Client: The target is a DUF4913 domain-containing protein: MGALMSGTEEAAEQPEFYFADVFVFVSDYLAQVIRRRVNGSSATWCPRWWEHPEAGARLSALWLAWEHLRQDPALGMSTWWLHHADPHLRVLMDADSGPFAACSPKDGHTAYPFDPLPVDPRPE

The starting nanobody, numbered sequentially along its chain, is: QLQLVESGGGLVQAGGSLRLSCTASGSTVLMGWFRQGPGKEREFVAVIIISRGTTYYVDSVKGRFTISRDNAKNTLYLQMNSLKSEDTAVYYCAASTSLYLEWRYWGKGTRVTVSS

Here is the predicted structure of the unmutated complex.
């Protein structure tokens, strides 16, 4: 589908992704728009989020959902916030049970604070 | 199955330099280096996003370590300068074949020992 099939008078500069990767998405967008209490008490955050496997996976999924949903001018961003961003951030920023529970914006990252989930070997 | 083979580890004096290499047997989207020091948890060192060449580093190595790649050889490098005793670790190459930050593929590691 070329630019002539866009259905607009101008094939606007629509790169395949608006943000080149999840690192840019978090640093240039997500971290800039989220302004809330994350002091390590009821909610927390890790400045090295990519060092937490669950956070990396969730924020990558969140970024890719953002790239898809931003193309719907009516409901895209509302859907993204309510159905993707809020649930992921609630899990990530939970200071008691989230993957950042041992980290904080002030004190920084604690390396791999939790073990992987235990899994027994599959019976043959 | 994507295989990653590291090389370049060894014994080096503090203040010295060493270059690690990691060759991937197939296409990757992300590649990075992790390390595990004696009695410590494995920690992130550096990552490169293959499509853009964008790099990210842990603070303790910024300005001293440089991650890079040779696209033609499908080989990742870690140039380590101004080495310190705390850099002593087994260094692991890791990769993902997707845009999700899934470090699914790991090398067996190469040992770096920094002597005083």
């Amino acid at each position: 589908m070329g630019a002539l099939m866009s259905g607009t008078e101008e094939a606007a500069e629509q790169p395949e992704f608006y943000f080149a990767d999840v690192f840019v998405f978090v640093s240039d967008y997500l971290a800039q728009v989220i302004r809330r209490r994350v002091n390590g008490s009821s909610a927390t955050w890790c400045p090295r989020w990519w060092e937490h496997p669950e956070a990396g996976a969730r924020l990558s999924a969140l970024w890719l959902a953002w790239e898809h949903l931003r193309q719907d001018p009516a409901l895209g961003m509302s859907t993204w916030w309510l159905h993707h961003a809020d649930p992921h951030l609630r899990v990530l920023m939970d200071a008691d049970s989230g993957p950042f529970a041992a980290c904080s914006p002030k004190d920084g990252h604690t390396a791999y604070p939790f073990d992987p989930l235990p899994v027994d070997p599959r019976p043959e | 199955q994507l295989q990653l083979v590291e090389s370049g580890g060894g014994l080096v004096q503090a203040g010295g330099s060493l270059r690690l290499s990691c060759t991937a047997s197939g296409s990757t989207v992300l590649m990075g280096w992790f390390r595990q020091g004696p009695g410590k948890e494995r920690e992130f060192v550096a990552v490169i996003i293959i499509s853009r060449g964008t790099t990210y580093y842990v603070d303790s190595v910024k300005g001293r370590f440089t991650i890079s790649r040779d696209n033609a050889k499908n080989t990742l490098y870690l140039q380590m300068n101004s080495l310190k005793s705390e850099d002593t670790a087994v260094y692991y190459c890791a990769a993902s074949t997707s845009l999700y930050l899934e470090w699914r593929y790991w090398g067996k590691g190469t040992r770096v020992t920094v002597s005083s």

Consultant: Every structure and binding outcome here is a computed prediction, not a measurement.

Client: The first round swaps E102D in the binder. How does it fare?

Consultant: It ranks higher and becomes the parent sequence. Glu102 has no lasting contact with the target, while Asp102, with the same charge on a shorter side chain, just brushes the target's helical Ala57. Elsewhere, binder Phe44 stops packing against target Glu51. These small changes don't clearly explain the gain.

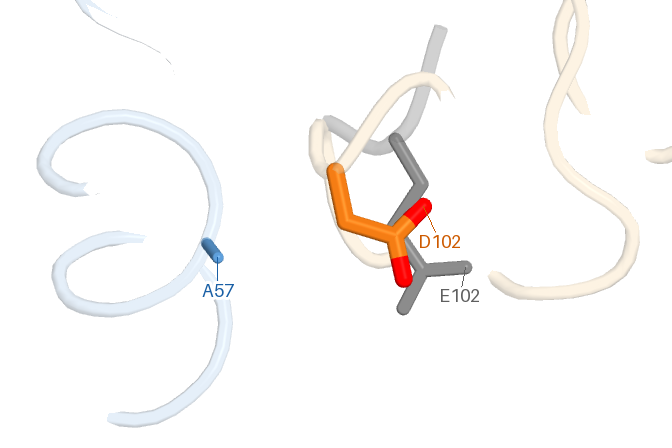
E102D beside target Ala57, with the old side chain in gray, the new one in orange and the target in blue. Here and below, any dashes link polar atoms that lie close in one sampled model; only those that persist from model to model count as bonds in the text.

Client: What about T54S?

Consultant: Predicted binding is weaker, so Thr54 stays. The threonine only grazes Asp21 in a target loop, whereas serine, which keeps the hydroxyl but lacks the methyl group, hydrogen-bonds to it. The contacts don't account for the drop, and a new hydrogen bond evidently doesn't guarantee a higher rank.

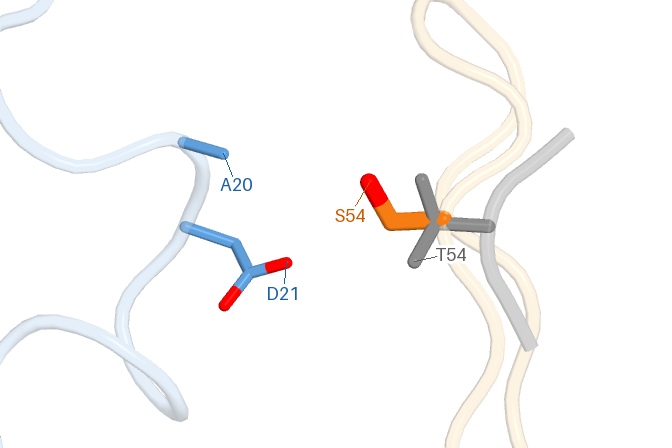
T54S with target Ala20 and Asp21.

Client: How does L101I compare with the parent sequence?

Consultant: It ranks lower, and Leu101 is kept. Both side chains sit against target Val22, Phe23, Trp49 and Gly56, and both backbones hydrogen-bond to Ser60. Isoleucine adds a backbone-to-backbone bond with target Ala57. Binder Phe44 also regains its contact with target Glu51, binder Trp103 bonds to the backbone of target Trp50, and binder Glu43 no longer lies near the like charge of Glu51. All that looks favorable, so the contacts leave the result unexplained. Possibly isoleucine's branch next to the backbone fits less comfortably.

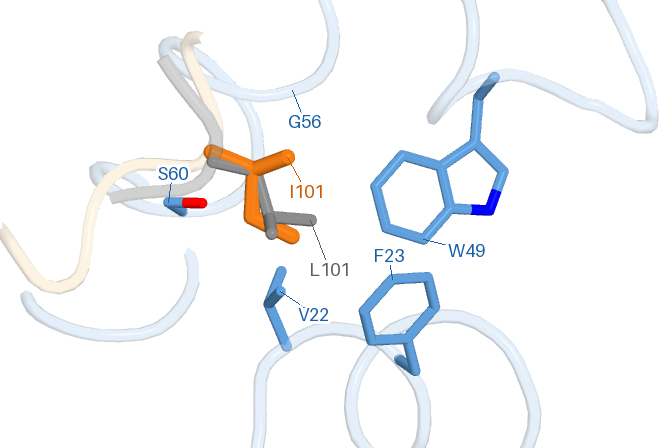
L101I among target Val22, Phe23, Trp49, Gly56 and Ser60.

Client: What happens with Y56N?

Consultant: By the model, it is far less likely to bind. In the parent sequence, Tyr56 lies against target Asp21 and Phe23 and hydrogen-bonds to Asp21. The variant cannot be placed reliably on the target, so its contacts are unknown. Asparagine can form hydrogen bonds, but probably lacks the reach and broad surface of the ring.

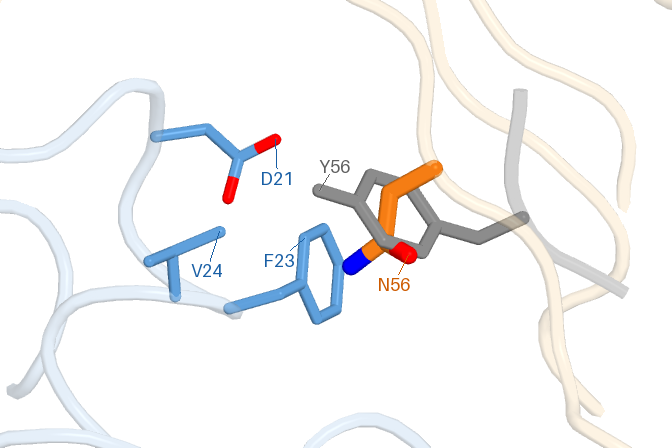
Y56N with target Asp21, Phe23 and Val24.

Client: And the swap S98R?

Consultant: That ranks far lower. Binder Ser98 makes no consistent contact with the target, and the arginine variant has no dependable bound structure, so contacts offer no explanation. A long, charged side chain might disturb the binder loop that carries Leu99, Tyr100 and Leu101.

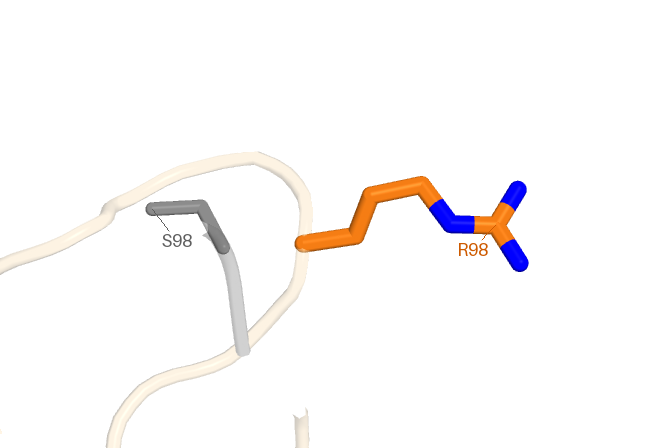
S98R laid onto the parent's pose, with no target residue close enough to draw.

Client: Back at position 56, what does Y56L do?

Consultant: It makes predicted binding much weaker, and the model settles on no convincing complex. Leucine could in principle offer target Phe23 a hydrophobic partner, but it has neither tyrosine's flat ring nor a hydroxyl for Asp21. Hydrophobic character alone seems insufficient here.

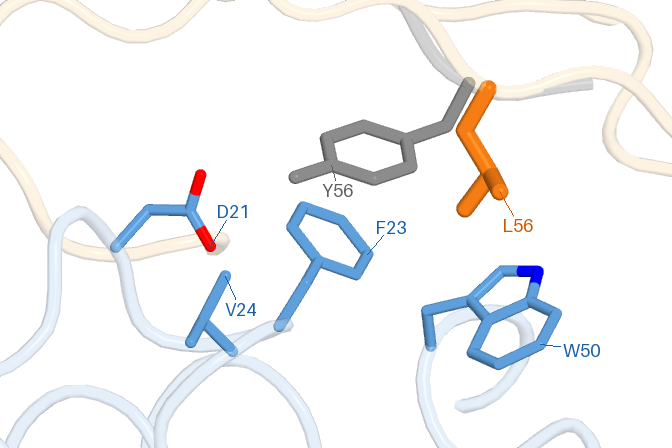
Y56L with target Asp21, Phe23, Val24 and Trp50.

Client: How does the round with Y100K turn out?

Consultant: The variant falls far below the parent sequence. Binder Tyr100 rests on Ser60, Ala61 and Leu64 along a target helix, while the lysine version has no trustworthy placement. That patch is uncharged, so a flexible, positive side chain is plausibly a poor substitute for a ring that covers it.

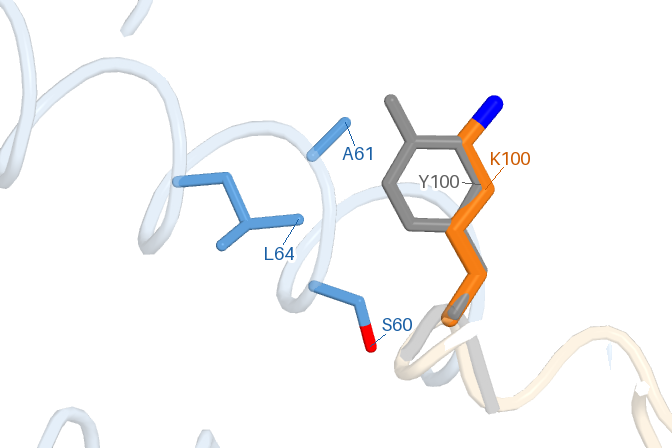
Y100K laid onto the parent's pose, with target Ser60, Ala61 and Leu64.

Client: What is the prediction for Y56V?

Consultant: Much weaker predicted binding, so Tyr56 remains. How this variant would sit is unresolved. Valine is short and branched, and probably cannot span target Asp21 and Phe23 as tyrosine does. Asparagine, leucine and valine all remove ring and hydroxyl together, so they don't tell us which matters more.

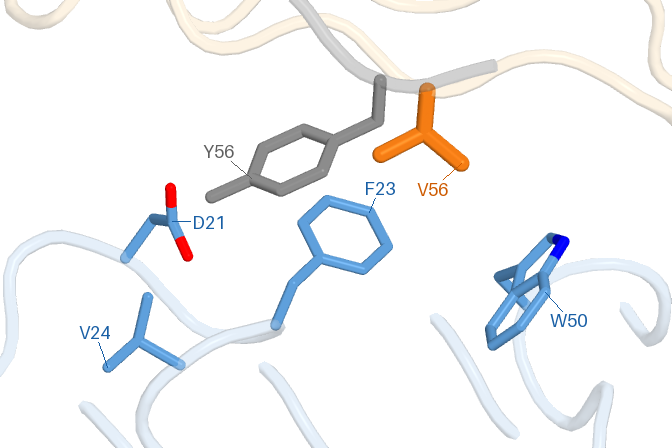
Y56V with target Asp21, Phe23, Val24 and Trp50.

Client: Where does L99F rank?

Consultant: Far lower. Binder Leu99 nestles against a hydrophobic cluster formed by the target's loop residue Phe17 and helical Trp63 and Leu64. Phenylalanine suits that chemistry on paper, yet no reliable complex emerges. Its larger, rigid ring may be the wrong shape for the space.

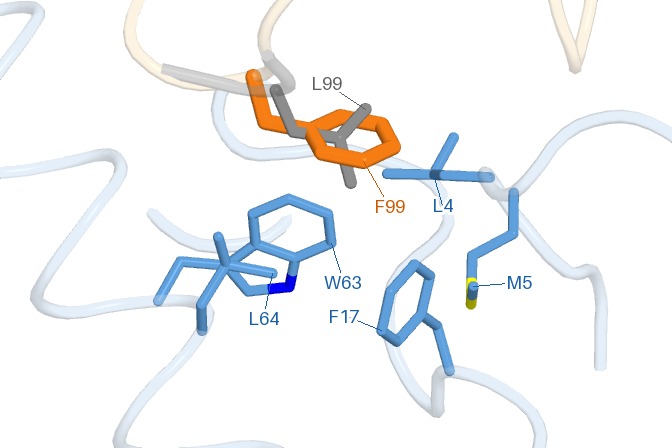
L99F with target Leu4, Met5, Phe17, Trp63 and Leu64.

Client: What does the model make of Y100Q?

Consultant: It rates the variant much less likely to bind and cannot position it with confidence. Glutamine is neutral, so lysine's charge is unlikely to be the whole problem at this position. Both swaps give up the broad surface that Tyr100 lays over target Ser60, Ala61 and Leu64.

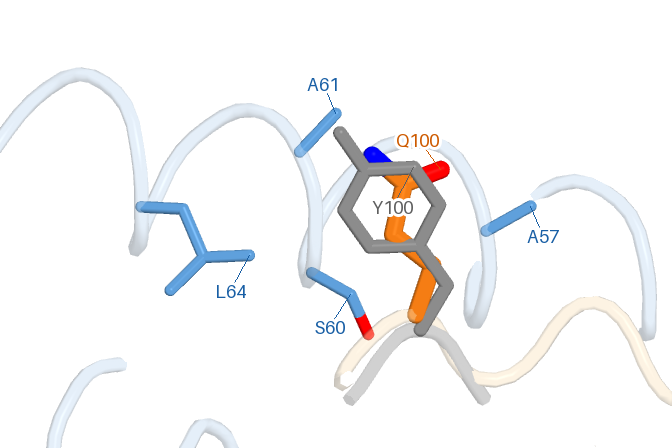
Y100Q with target Ala57, Ser60, Ala61 and Leu64.

Client: And L99V?

Consultant: Predicted binding is far weaker, and Leu99 stays. There is no credible bound arrangement to inspect, but valine may be too short to reach target Phe17, Trp63 and Leu64 as leucine does. With both a larger and a smaller hydrophobic residue faring badly, this spot appears selective for size and shape.

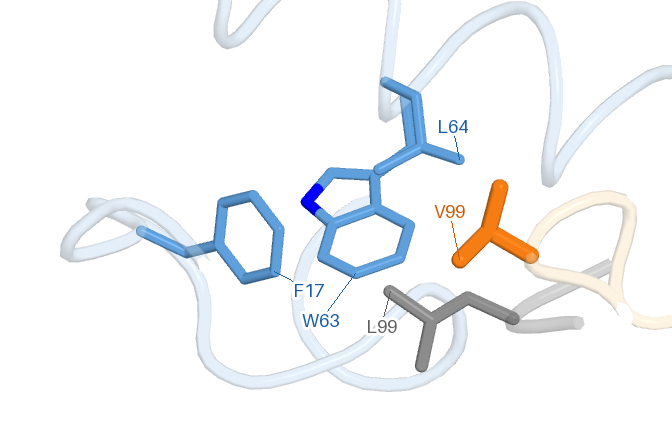
L99V laid onto the parent's pose, with target Phe17, Trp63 and Leu64.

Client: What comes of R52L?

Consultant: Predicted binding is much stronger, and this becomes the parent sequence, with Asp102 carried along. Binder Arg52 only skims the target's loop residues Phe17 and Ala20, whereas Leu52 settles against Phe17 and Asp21. A compact hydrophobic side chain probably suits the Phe17 ring better than a long, charged one.

Other contacts shift too. Binder Ile49 gains packing against target Phe23, binder Thr54 hydrogen-bonds to target Asp21, and the backbones of binder Leu101 and target Ala57 form a hydrogen bond. Binder Glu43 also ceases to lie close to target Glu51, which may ease repulsion. The benefit could therefore extend well beyond position 52.

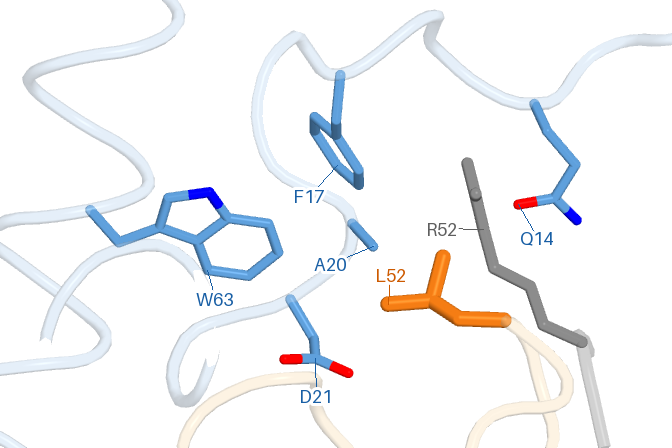
R52L with target Gln14, Phe17, Ala20, Asp21 and Trp63.

Client: On that parent sequence, how does Y100F do?

Consultant: It ranks far lower, with no well-defined complex. Phenylalanine keeps the ring and removes only the hydroxyl, so a ring alone is apparently not enough. Tyr100 still lies on target Ser60, Ala61 and Leu64 in the parent but shows no hydrogen bond to the target, so the contacts don't reveal why the hydroxyl matters.

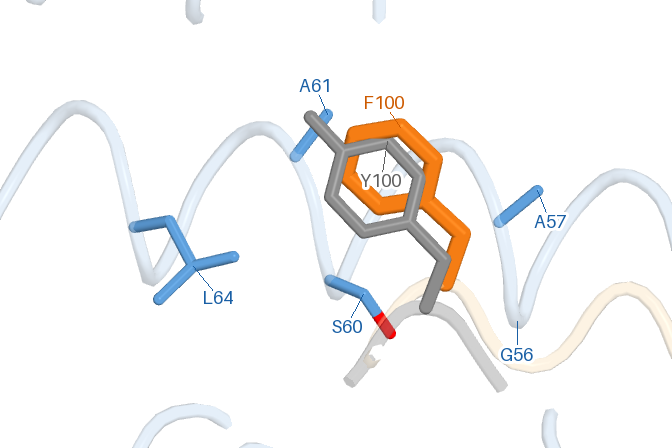
Y100F laid onto the parent's pose, with target Gly56, Ala57, Ser60, Ala61 and Leu64.

Client: What about L52D?

Consultant: Binding becomes far less likely by the model, and Leu52 is retained. The variant's placement is uncertain, but aspartate would remove the hydrophobic contact with target Phe17 and put a negative charge near target Asp21. Leucine outranks both a positive and a negative residue here, which suggests that nonpolar packing is what counts.

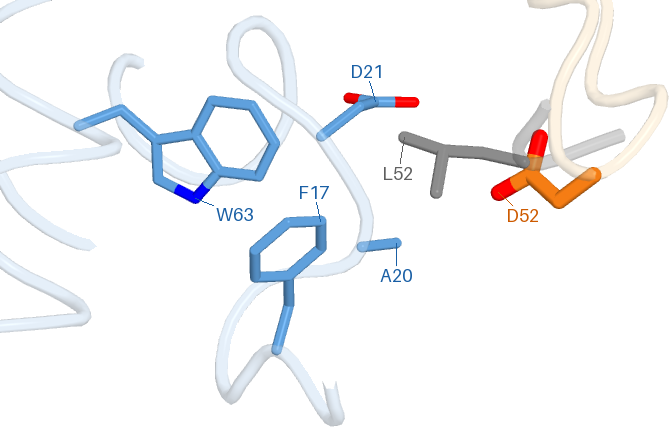
L52D laid onto the parent's pose, with target Phe17, Ala20, Asp21 and Trp63.

Client: Next door in the binder, what does S51L give?

Consultant: A much lower rank. Ser51 makes only glancing contact with Gln14 in a target loop, and the model finds no secure fit for the leucine variant. So light a contact hardly explains the loss. The extra bulk might crowd that polar neighbor or reshape the binder's own loop.

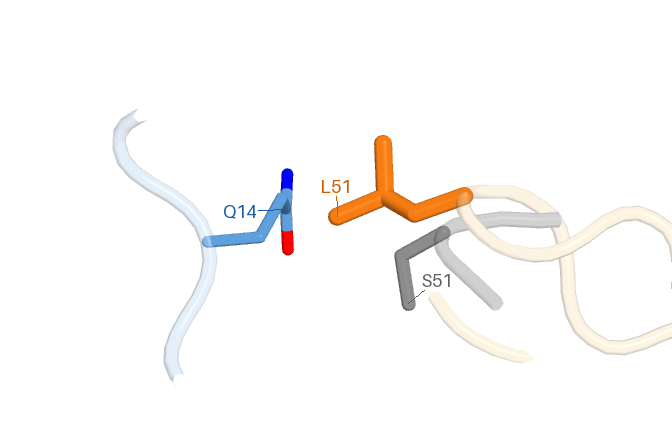
S51L laid onto the parent's pose, with target Gln14.

Client: And how does Y100H compare?

Consultant: It is predicted to bind far more weakly, so the parent sequence stands. Its position on the target is left unsettled. Histidine offers a ring and hydrogen bonding, but is smaller and more polar, and may not cover target Ser60, Ala61 and Leu64 as tyrosine does. Taken with lysine, glutamine and phenylalanine, it suggests that this position needs the whole tyrosine side chain.

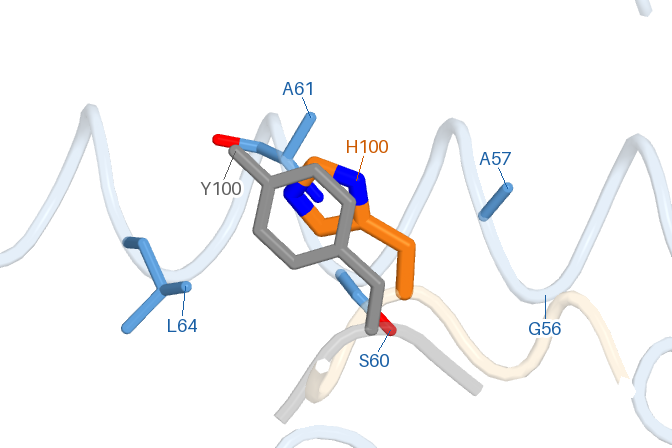
Y100H laid onto the parent's pose, with target Gly56, Ala57, Ser60, Ala61 and Leu64.

Client: Which design ranks highest overall?

Consultant: The one carrying E102D and R52L. It ranks far above the start, and its predicted interface is moderately confident. Its sequence is: QLQLVESGGGLVQAGGSLRLSCTASGSTVLMGWFRQGPGKEREFVAVIIISLGTTYYVDSVKGRFTISRDNAKNTLYLQMNSLKSEDTAVYYCAASTSLYLDWRYWGKGTRVTVSS

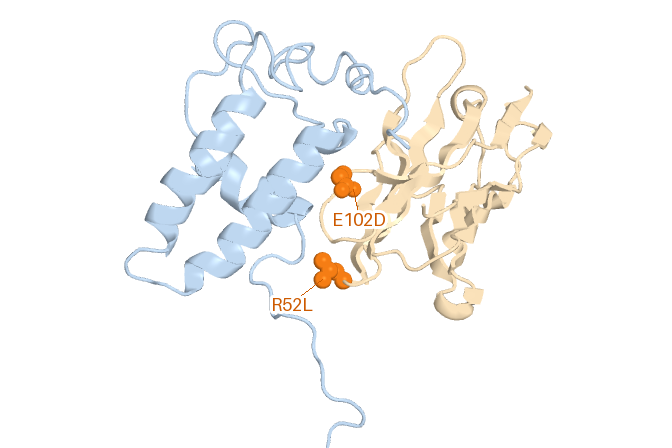
The whole final complex, with the target in pale blue, the binder in pale orange and the side chains changed by R52L and E102D as orange spheres.

Client: So what does this target want from a binder?

Consultant: The predictions favor closely fitted hydrophobic and aromatic side chains. Toward the target's Phe17, Asp21 and Phe23, they favor leucine at binder position 52 and tyrosine at 56, with Thr54 and Tyr56 hydrogen-bonding to Asp21. Along the target's helices, they favor binder Leu99 against Trp63, Leu64 and nearby Phe17, binder Tyr100 over Ser60, Ala61 and Leu64, and binder Leu101 among Val22, Phe23, Trp49, Trp50 and Gly56. Aspartate is preferred to glutamate at 102, beside target Ala57.

Binder Phe44, Val47, Ile49 and Trp103 add packing, binder Arg42 rests on target Tyr112, and binder Glu43 forms a salt bridge with target Arg48, though no swap tests these.

The predictions argue against charge at 52, bulky replacements for the serines at 51 and 98, and smaller residues in place of either interface tyrosine. Even conservative swaps at 54, 99, 100 and 101 rank lower, so exact shape appears to matter as well as chemical class.